Nanobody design against a Lactococcus Myb-like domain

The target was a Myb-like domain-containing protein from Lactococcus, possibly just one domain of it, and the binder was a 122-residue nanobody. All structures and outcomes described here were predicted by a model, and none was measured in an experiment.

Target sequence: MASRTRRKTEAGMTYRNWDESEEKKLYELSTKGFSDSEISLMIDRSVSAIANRRYFLRERGDWDKIAEGGDEI

Starting nanobody: QVQLAESGGGLVQAGGSLRLSCAASGRTSSIVLMGWFRQAPGKERDFVAGIRVDSGRTYYADSVKGRFTITRDNYKNTLYLQMDSLKPEDTAVYYCKGITYDIRTGDYDAVWGQGTLVTVSS

Folding the sequences together gives this model.
Amino acid sequence: MASRTRRKTEAGMTYRNWDESEEKKLYELSTKGFSDSEISLMIDRSVSAIANRRYFLRERGDWDKIAEGGDEI
Amino acid sequence: QVQLAESGGGLVQAGGSLRLSCAASGRTSSIVLMGWFRQAPGKERDFVAGIRVDSGRTYYADSVKGRFTITRDNYKNTLYLQMDSLKPEDTAVYYCKGITYDIRTGDYDAVWGQGTLVTVSS
Repeated sequence: MASRTRRKTEAGMTYRNWDESEEKKLYELSTKGFSDSEISLMIDRSVSAIANRRYFLRERGDWDKIAEGGDEI
Repeated sequence: QVQLAESGGGLVQAGGSLRLSCAASGRTSSIVLMGWFRQAPGKERDFVAGIRVDSGRTYYADSVKGRFTITRDNYKNTLYLQMDSLKPEDTAVYYCKGITYDIRTGDYDAVWGQGTLVTVSS
């Protein structure tokens, strides 16, 4: 099963790692033109977390690869 | 498909209240999120409030937090926006929006209502 690592940060805040299904939702909703506020509600992550994750994936060159990770044979 | 129809807009004095309604019809079981947007003259359409259908979790723009309340009647498939303590800057056309998900294709889509005008006079 997919393993999630959760790290405590300063002041007791909880950090939650992104899993593959969340990243697929982020990609699909972004490419369909939904606002970050709507995506925040759909994924249950802050607007800043969404913007930061999108930026990170683009900088690694992984953003467009998310669409290719589906049920291709 | 899904159709959305807003109602309840009108003219109100500052400090007053209005309740907007948005009736959803058609394949309403495909709706996963509903929300309100508004567009003032010469401005872009801005997010106001949203609600997740499955959990009832809500989110509000800072400019309306504490004054507006979004609710949904699951039996009637009707979305509401209770707008209290209205200000002239709340004047806009208010749009209902639904986000649909097709479990067969994995696709998300958007549907919009035609809008209802709210005018807040000083």

The site on the target comprised Lys25, Glu28, Leu29, Ser37, Glu38, Ser40, Leu41, Met42 and Val47 in helices, and Lys32, Gly33, Phe34, Ser35 and Asp44 in loops. Residues are numbered sequentially along each chain, not by an antibody scheme. Each step swapped nanobody residues in the incumbent, the best design up to that point, and was compared with it.

1. Val32Trp was disfavored by the calculation. This CDR1 valine had rested against the target's Met42, and with tryptophan the model could not place the nanobody reliably. The indole may have been too bulky, though no dependable contacts were available to show it. Valine stayed.

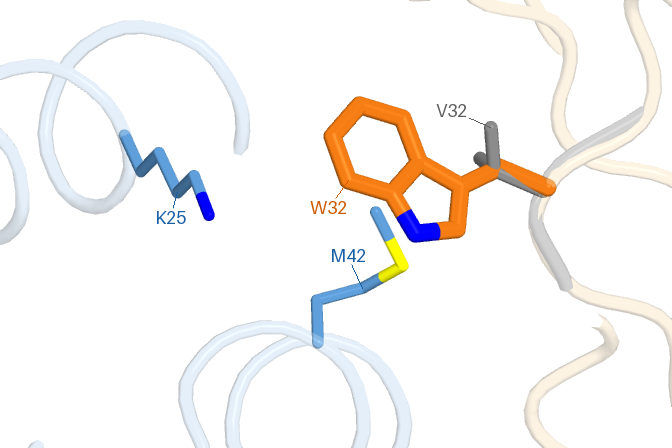
Val32Trp near target Lys25 and Met42, with the variant laid onto the earlier pose and, as in all close-ups, the old side chain gray, the new one orange and target residues blue. Dashes in these pictures mark polar contacts in a single prediction; the text follows the consensus of the predictions, so the two can differ.

2. Tyr59Leu scored far above the starting design and became the incumbent. In CDR2, leucine met the target's Ser37 and Leu41 just as tyrosine had. Elsewhere, the nanobody's Ile99 reached target Met42 and its Tyr108 reached target Lys25, while its Val32 left Met42. The smaller aliphatic side chain probably let the two surfaces settle together more comfortably.

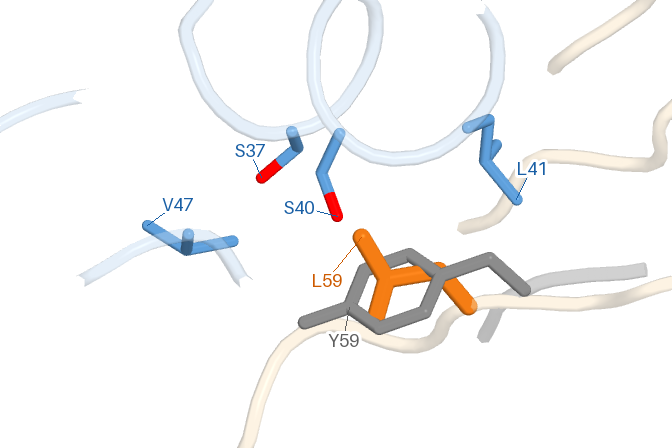
Tyr59Leu with target Ser37, Ser40, Leu41 and Val47.

3. Leu33Tyr was predicted to destabilize the complex and was dropped. The CDR1 leucine had lain across the target's Leu41 and Met42; tyrosine kept Leu41 but traded Met42 for Glu38. That hydrophobic pair seemed better served by leucine than by a long ring with a polar tip.

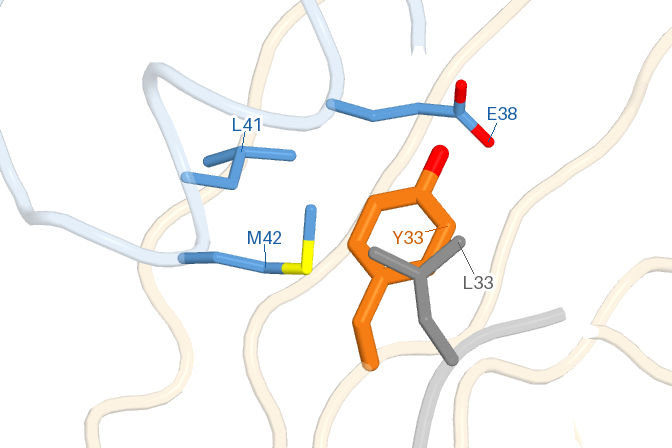
Leu33Tyr with target Glu38, Leu41 and Met42.

4. Ala110His scored level with the incumbent. In CDR3, histidine preserved alanine's contact with target Phe34 and added a hydrogen bond to the backbone of target Lys32. However, the nanobody's Tyr108 lost its own backbone hydrogen bond to Lys32, and its Lys97 came away from Phe34. Gains and losses may have cancelled, and the incumbent stood.

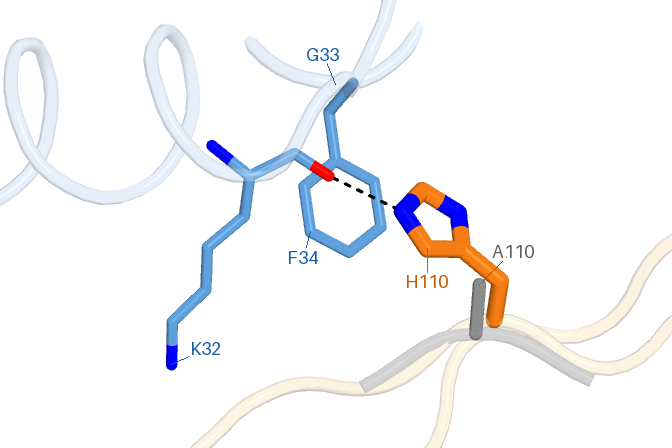
Ala110His with target Lys32, Gly33 and Phe34.

5. Asp107Glu left predicted affinity essentially unchanged and was not adopted. The CDR3 aspartate had no persistent partner, and the longer glutamate only grazed the target's Glu28 and Lys32. Such glancing contact, with a like charge as well as an opposite one, presumably offered little.

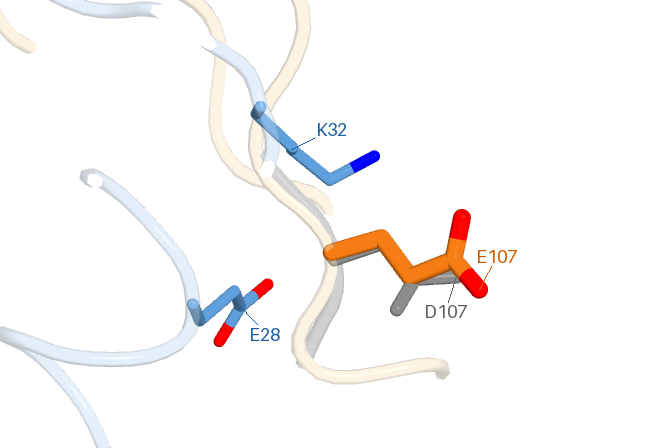
Asp107Glu with target Glu28 and Lys32.

6. Leu59Trp + Lys97Ser was strongly disfavored, and both swaps were discarded. Leu59 had sat against target Ser37 and Leu41, while Lys97 in CDR3 had touched target Phe34 and formed a salt bridge with Glu38. The variant found no reliable binding mode. Added bulk at 59, lost charge at 97, or both could have been responsible.

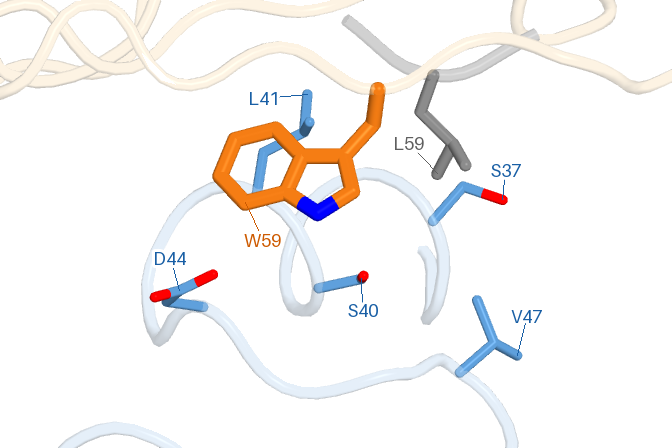
Leu59Trp with target Ser37, Ser40, Leu41, Asp44 and Val47.

7. Thr58Ser was predicted to be harmless but no improvement. Both side chains merely brushed target Leu41, so the methyl group removed from this CDR2 position had probably been doing little at the interface. Threonine was retained.

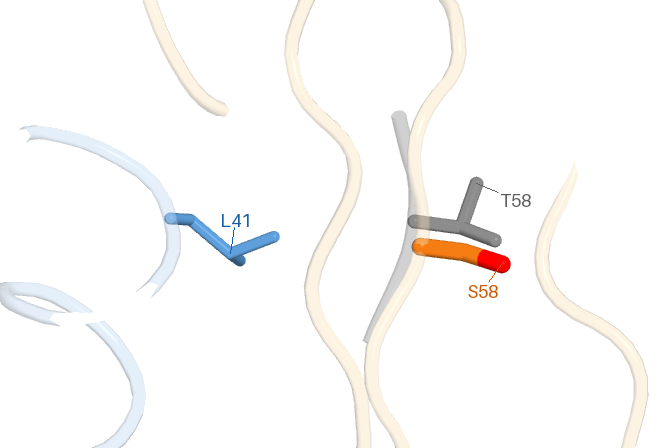
Thr58Ser with target Leu41.

8. Gly50Glu scored far below the incumbent and was rejected. The CDR2 glycine had been just within reach of target Leu41, and glutamate left the docking uncertain. A charged side chain likely found little room there, facing a hydrophobic residue with the target's acidic Glu38 nearby.

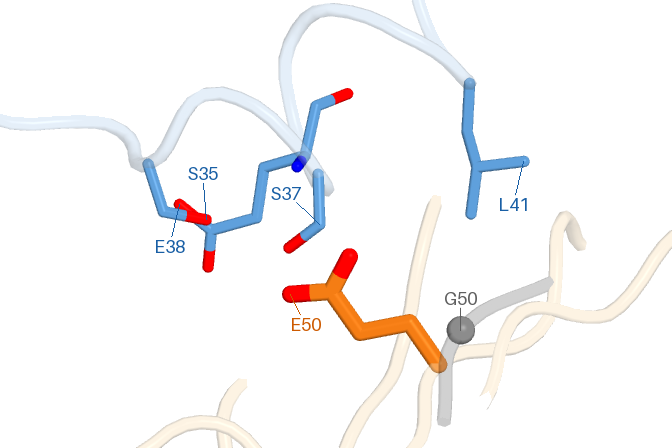
Gly50Glu with target Ser35, Ser37, Glu38 and Leu41.

9. Leu59Ser + Ile99Thr made no clear difference to the calculation and was not kept. Ser59 held target Leu41 but lost Ser37, and Thr99 in CDR3 held target Phe34 but lost Glu38 and Met42. The nanobody's Ala110 also left Phe34, while its Leu33 and framework Phe47 picked up Glu38. That repacking may have compensated for the smaller, more polar side chains.

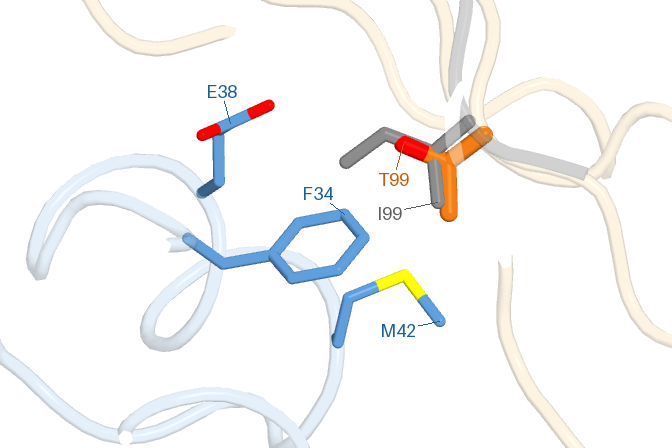
Ile99Thr with target Phe34, Glu38 and Met42.

10. With Thr58Lys + Tyr108His, predicted affinity decreased, so the incumbent remained. Position 58 still only skimmed target Leu41. Tyr108 in CDR3 had spanned the target's Lys25, Leu29, Phe34 and Met42, hydrogen-bonding to Lys25 and, through backbone, to Lys32. Histidine kept Leu29, Phe34 and the Lys32 bond but reached neither Lys25 nor Met42. The shorter ring was the likelier cause, although neither swap was tested alone.

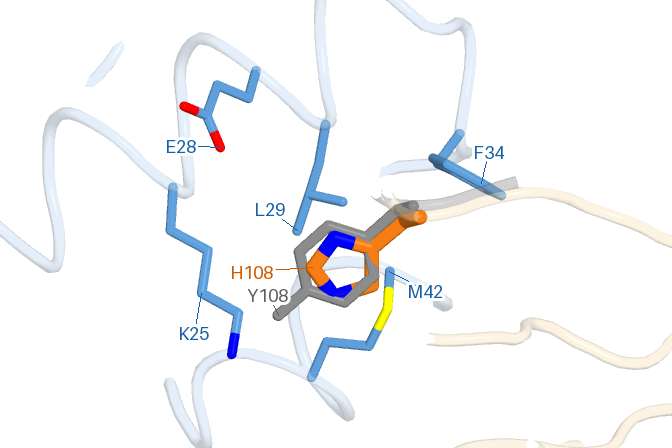
Tyr108His with target Lys25, Glu28, Leu29, Phe34 and Met42.

11. Arg52Lys + Asp107Glu was predicted to stabilize the complex, and the pair was carried forward. In CDR2, arginine's hydrogen bond to the backbone of target Leu41 gave way to lysine lying against Met42. Glu107 formed a salt bridge with target Lys32, the nanobody's Val32 regained Met42, and its Arg57 drew up against target Asp44. Since Asp107Glu alone had been neutral, the gain presumably needed Lys52, either by itself or together with the glutamate.

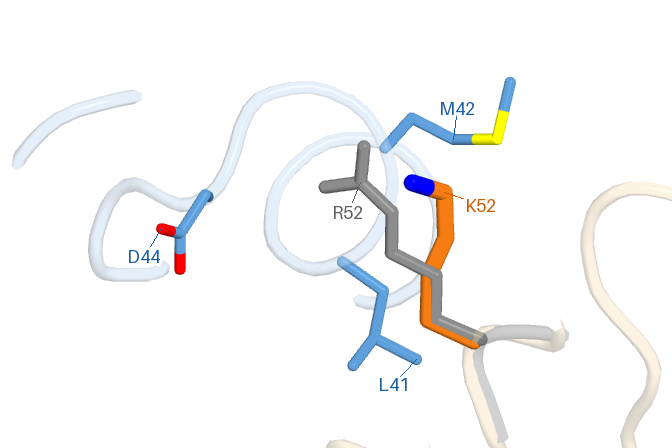
Arg52Lys with target Leu41, Met42 and Asp44.

12. Ile99Phe was predicted to be very harmful, and isoleucine stayed. Phenylalanine touched the same target residues, Phe34 and Glu38, while the nanobody's Lys97 lost Phe34 and its Leu33 gained Glu38. These modest shifts did not explain so large a drop, though the ring may have crowded its neighbors.

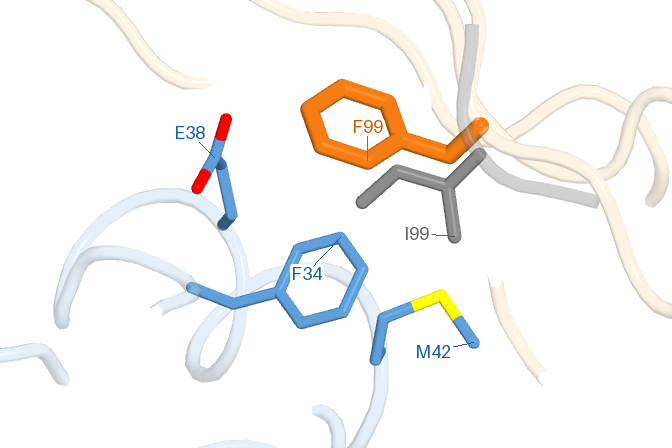
Ile99Phe with target Phe34, Glu38 and Met42.

13. Leu33Arg + Ala110Val fell far below the incumbent and was set aside. Leu33 had covered target Leu41 and Met42, and Ala110 had touched target Phe34, but the variant could not be docked with any certainty. Placing a charge against that hydrophobic pair was a plausible cause, though the branched valine could also have contributed.

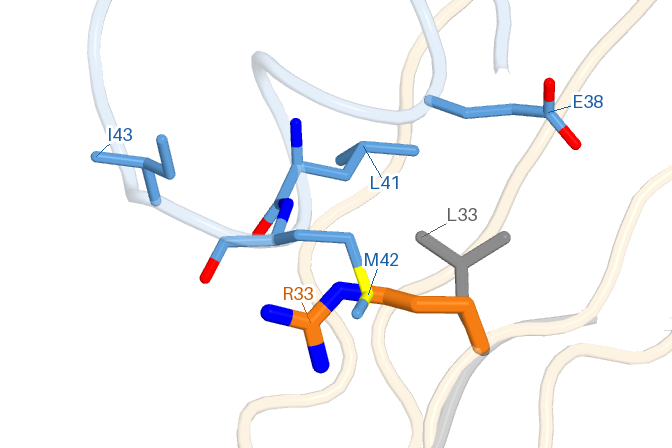
Leu33Arg near target Glu38, Leu41, Met42 and Ile43, with the variant laid onto the earlier pose.

14. For Ile99Thr + Tyr108Arg, predicted affinity decreased sharply, and neither swap was kept. Thr99 replaced isoleucine's packing against target Phe34 and Glu38 with a hydrogen bond to Glu38. Arg108 abandoned target Lys25, Leu29, Lys32 and Met42, lying instead along Gly33 and Phe34 and forming a salt bridge with Glu38. The pose shifted too: the nanobody's Leu33 and Tyr101 moved onto Phe34, while its Val32, Phe37 and Lys97 lost contacts. The new polar bonds apparently could not repay the lost packing. Thr99 had been tolerated in step 9, which cast more suspicion on arginine.

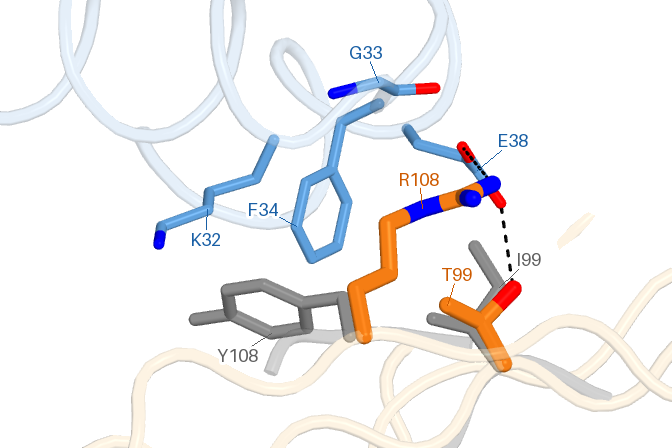
Tyr108Arg + Ile99Thr with target Lys32, Gly33, Phe34 and Glu38, the old binder laid onto the new pose.

15. Leu59Phe was heavily disfavored by the calculation, so leucine remained. In place of leucine's contacts with target Ser37 and Leu41, the model offered no trustworthy arrangement. Phenylalanine lacks tyrosine's hydroxyl, which suggested that the ring itself was the difficulty at this position.

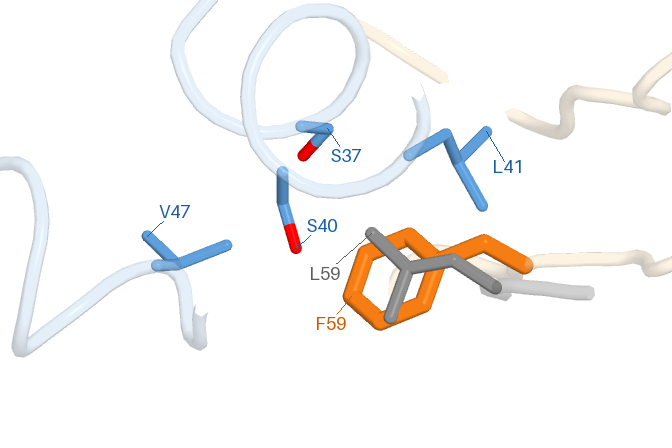
Leu59Phe with target Ser37, Ser40, Leu41 and Val47.

16. Leu59Tyr, a return to the starting residue, scored far below the incumbent and was discarded. Tyrosine kept target Ser37 and Leu41 and even added Val47, and the nanobody's Leu33 and Lys52 gained contacts. Its Arg57, however, lost a hydrogen bond to the backbone of target Ser40 and its packing against Asp44. The ring may have wedged this part of CDR2 out of position despite touching more of the target.

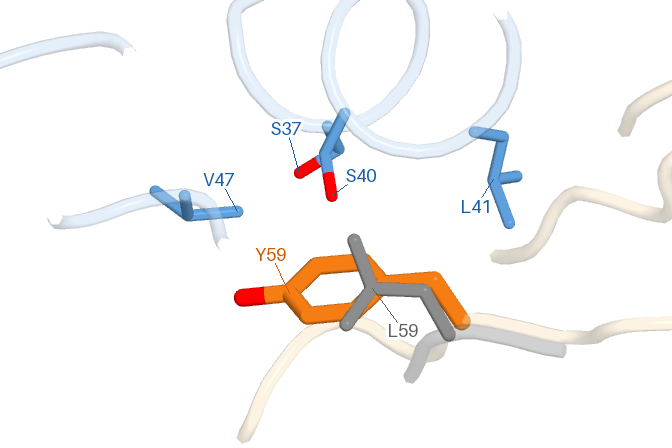
Leu59Tyr with target Ser37, Ser40, Leu41 and Val47.

17. Arg57Tyr + Tyr108Leu was predicted to destabilize the complex severely and was rejected. Tyr57 retained target Leu41 but forfeited arginine's salt bridge with Asp44 and hydrogen bond to the Ser40 backbone. Leu108 made only faint contact with target Leu29, Lys32, Phe34 and Met42, and none with Lys25. The nanobody's Lys52 took over the Asp44 salt bridge, evidently not enough to compensate. Either swap could have accounted for the loss.

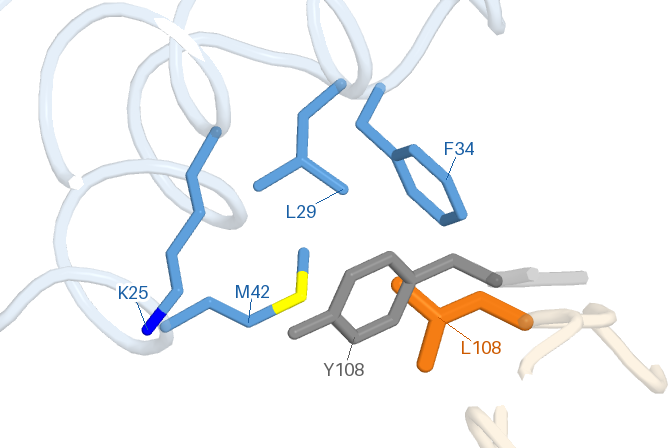
Tyr108Leu with target Lys25, Leu29, Phe34 and Met42.

18. Lys52Met scored about even with the incumbent, which was kept. Methionine maintained lysine's contact with target Met42 and added Leu41, while the nanobody's Val32 slipped off Met42. The positive charge at 52 therefore seemed dispensable, with a flexible nonpolar chain serving equally well.

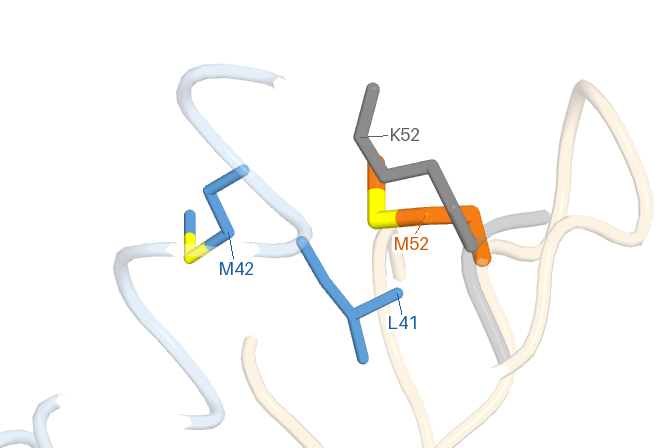
Lys52Met with target Leu41 and Met42.

19. Ala110His was favored by the calculation this time and became the incumbent. Histidine again kept target Phe34 and hydrogen-bonded to the Lys32 backbone, at the same cost to the nanobody's Lys97 and Tyr108 as in step 4. Now it also lay against target Gly33, and the nanobody's Leu33 gained Glu38. Those additions may have tipped the balance in a background containing Lys52 and Glu107.

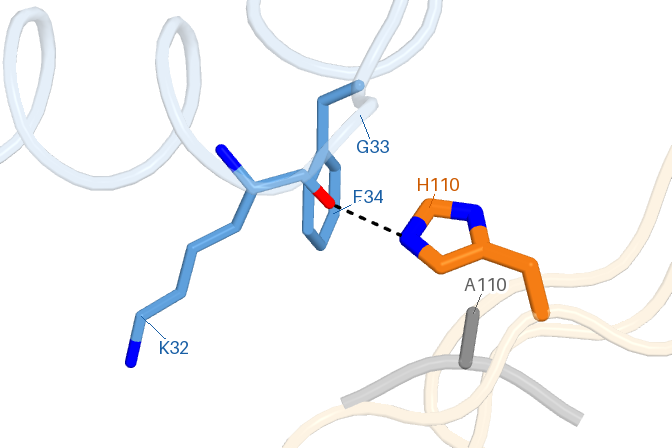
Ala110His with target Lys32, Gly33 and Phe34.

The best design overall carried Arg52Lys + Tyr59Leu + Asp107Glu + Ala110His. It scored far above the start, although its predicted interface was only moderately confident.

Final nanobody: QVQLAESGGGLVQAGGSLRLSCAASGRTSSIVLMGWFRQAPGKERDFVAGIKVDSGRTLYADSVKGRFTITRDNYKNTLYLQMDSLKPEDTAVYYCKGITYDIRTGEYDHVWGQGTLVTVSS

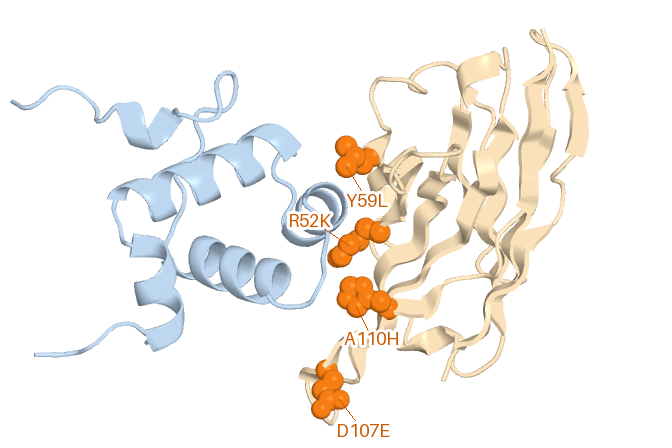
The whole final complex, with the target pale blue, the nanobody pale orange and side chains that differ from the start shown as orange spheres.

Overall, the predictions favored close-fitting coverage of the target's hydrophobic Leu29, Phe34, Leu41 and Met42, with polar bonds around them. On the nanobody, that meant leucine at 33 against Leu41 and Met42, isoleucine at 99 against Phe34, and tyrosine at 108, long enough to span the patch and hydrogen-bond to Lys25. Position 59 was best filled by leucine, though serine was tolerated in a paired swap, and 52 took lysine or methionine. Histidine at 110 helped once Lys52 and Glu107 were present.

The favored designs also paired the nanobody's Arg57 and Lys97 with the target's Asp44 and Glu38, although those basic residues, like Tyr108, were only ever replaced in double swaps. Framework Phe37 and Phe47 lay against target Glu38 and Ser37 and were never varied. The calculations argued against aromatic rings at nanobody positions 32, 33, 59 and 99, against glutamate in place of Gly50, and against trading hydrophobic coverage for a new salt bridge.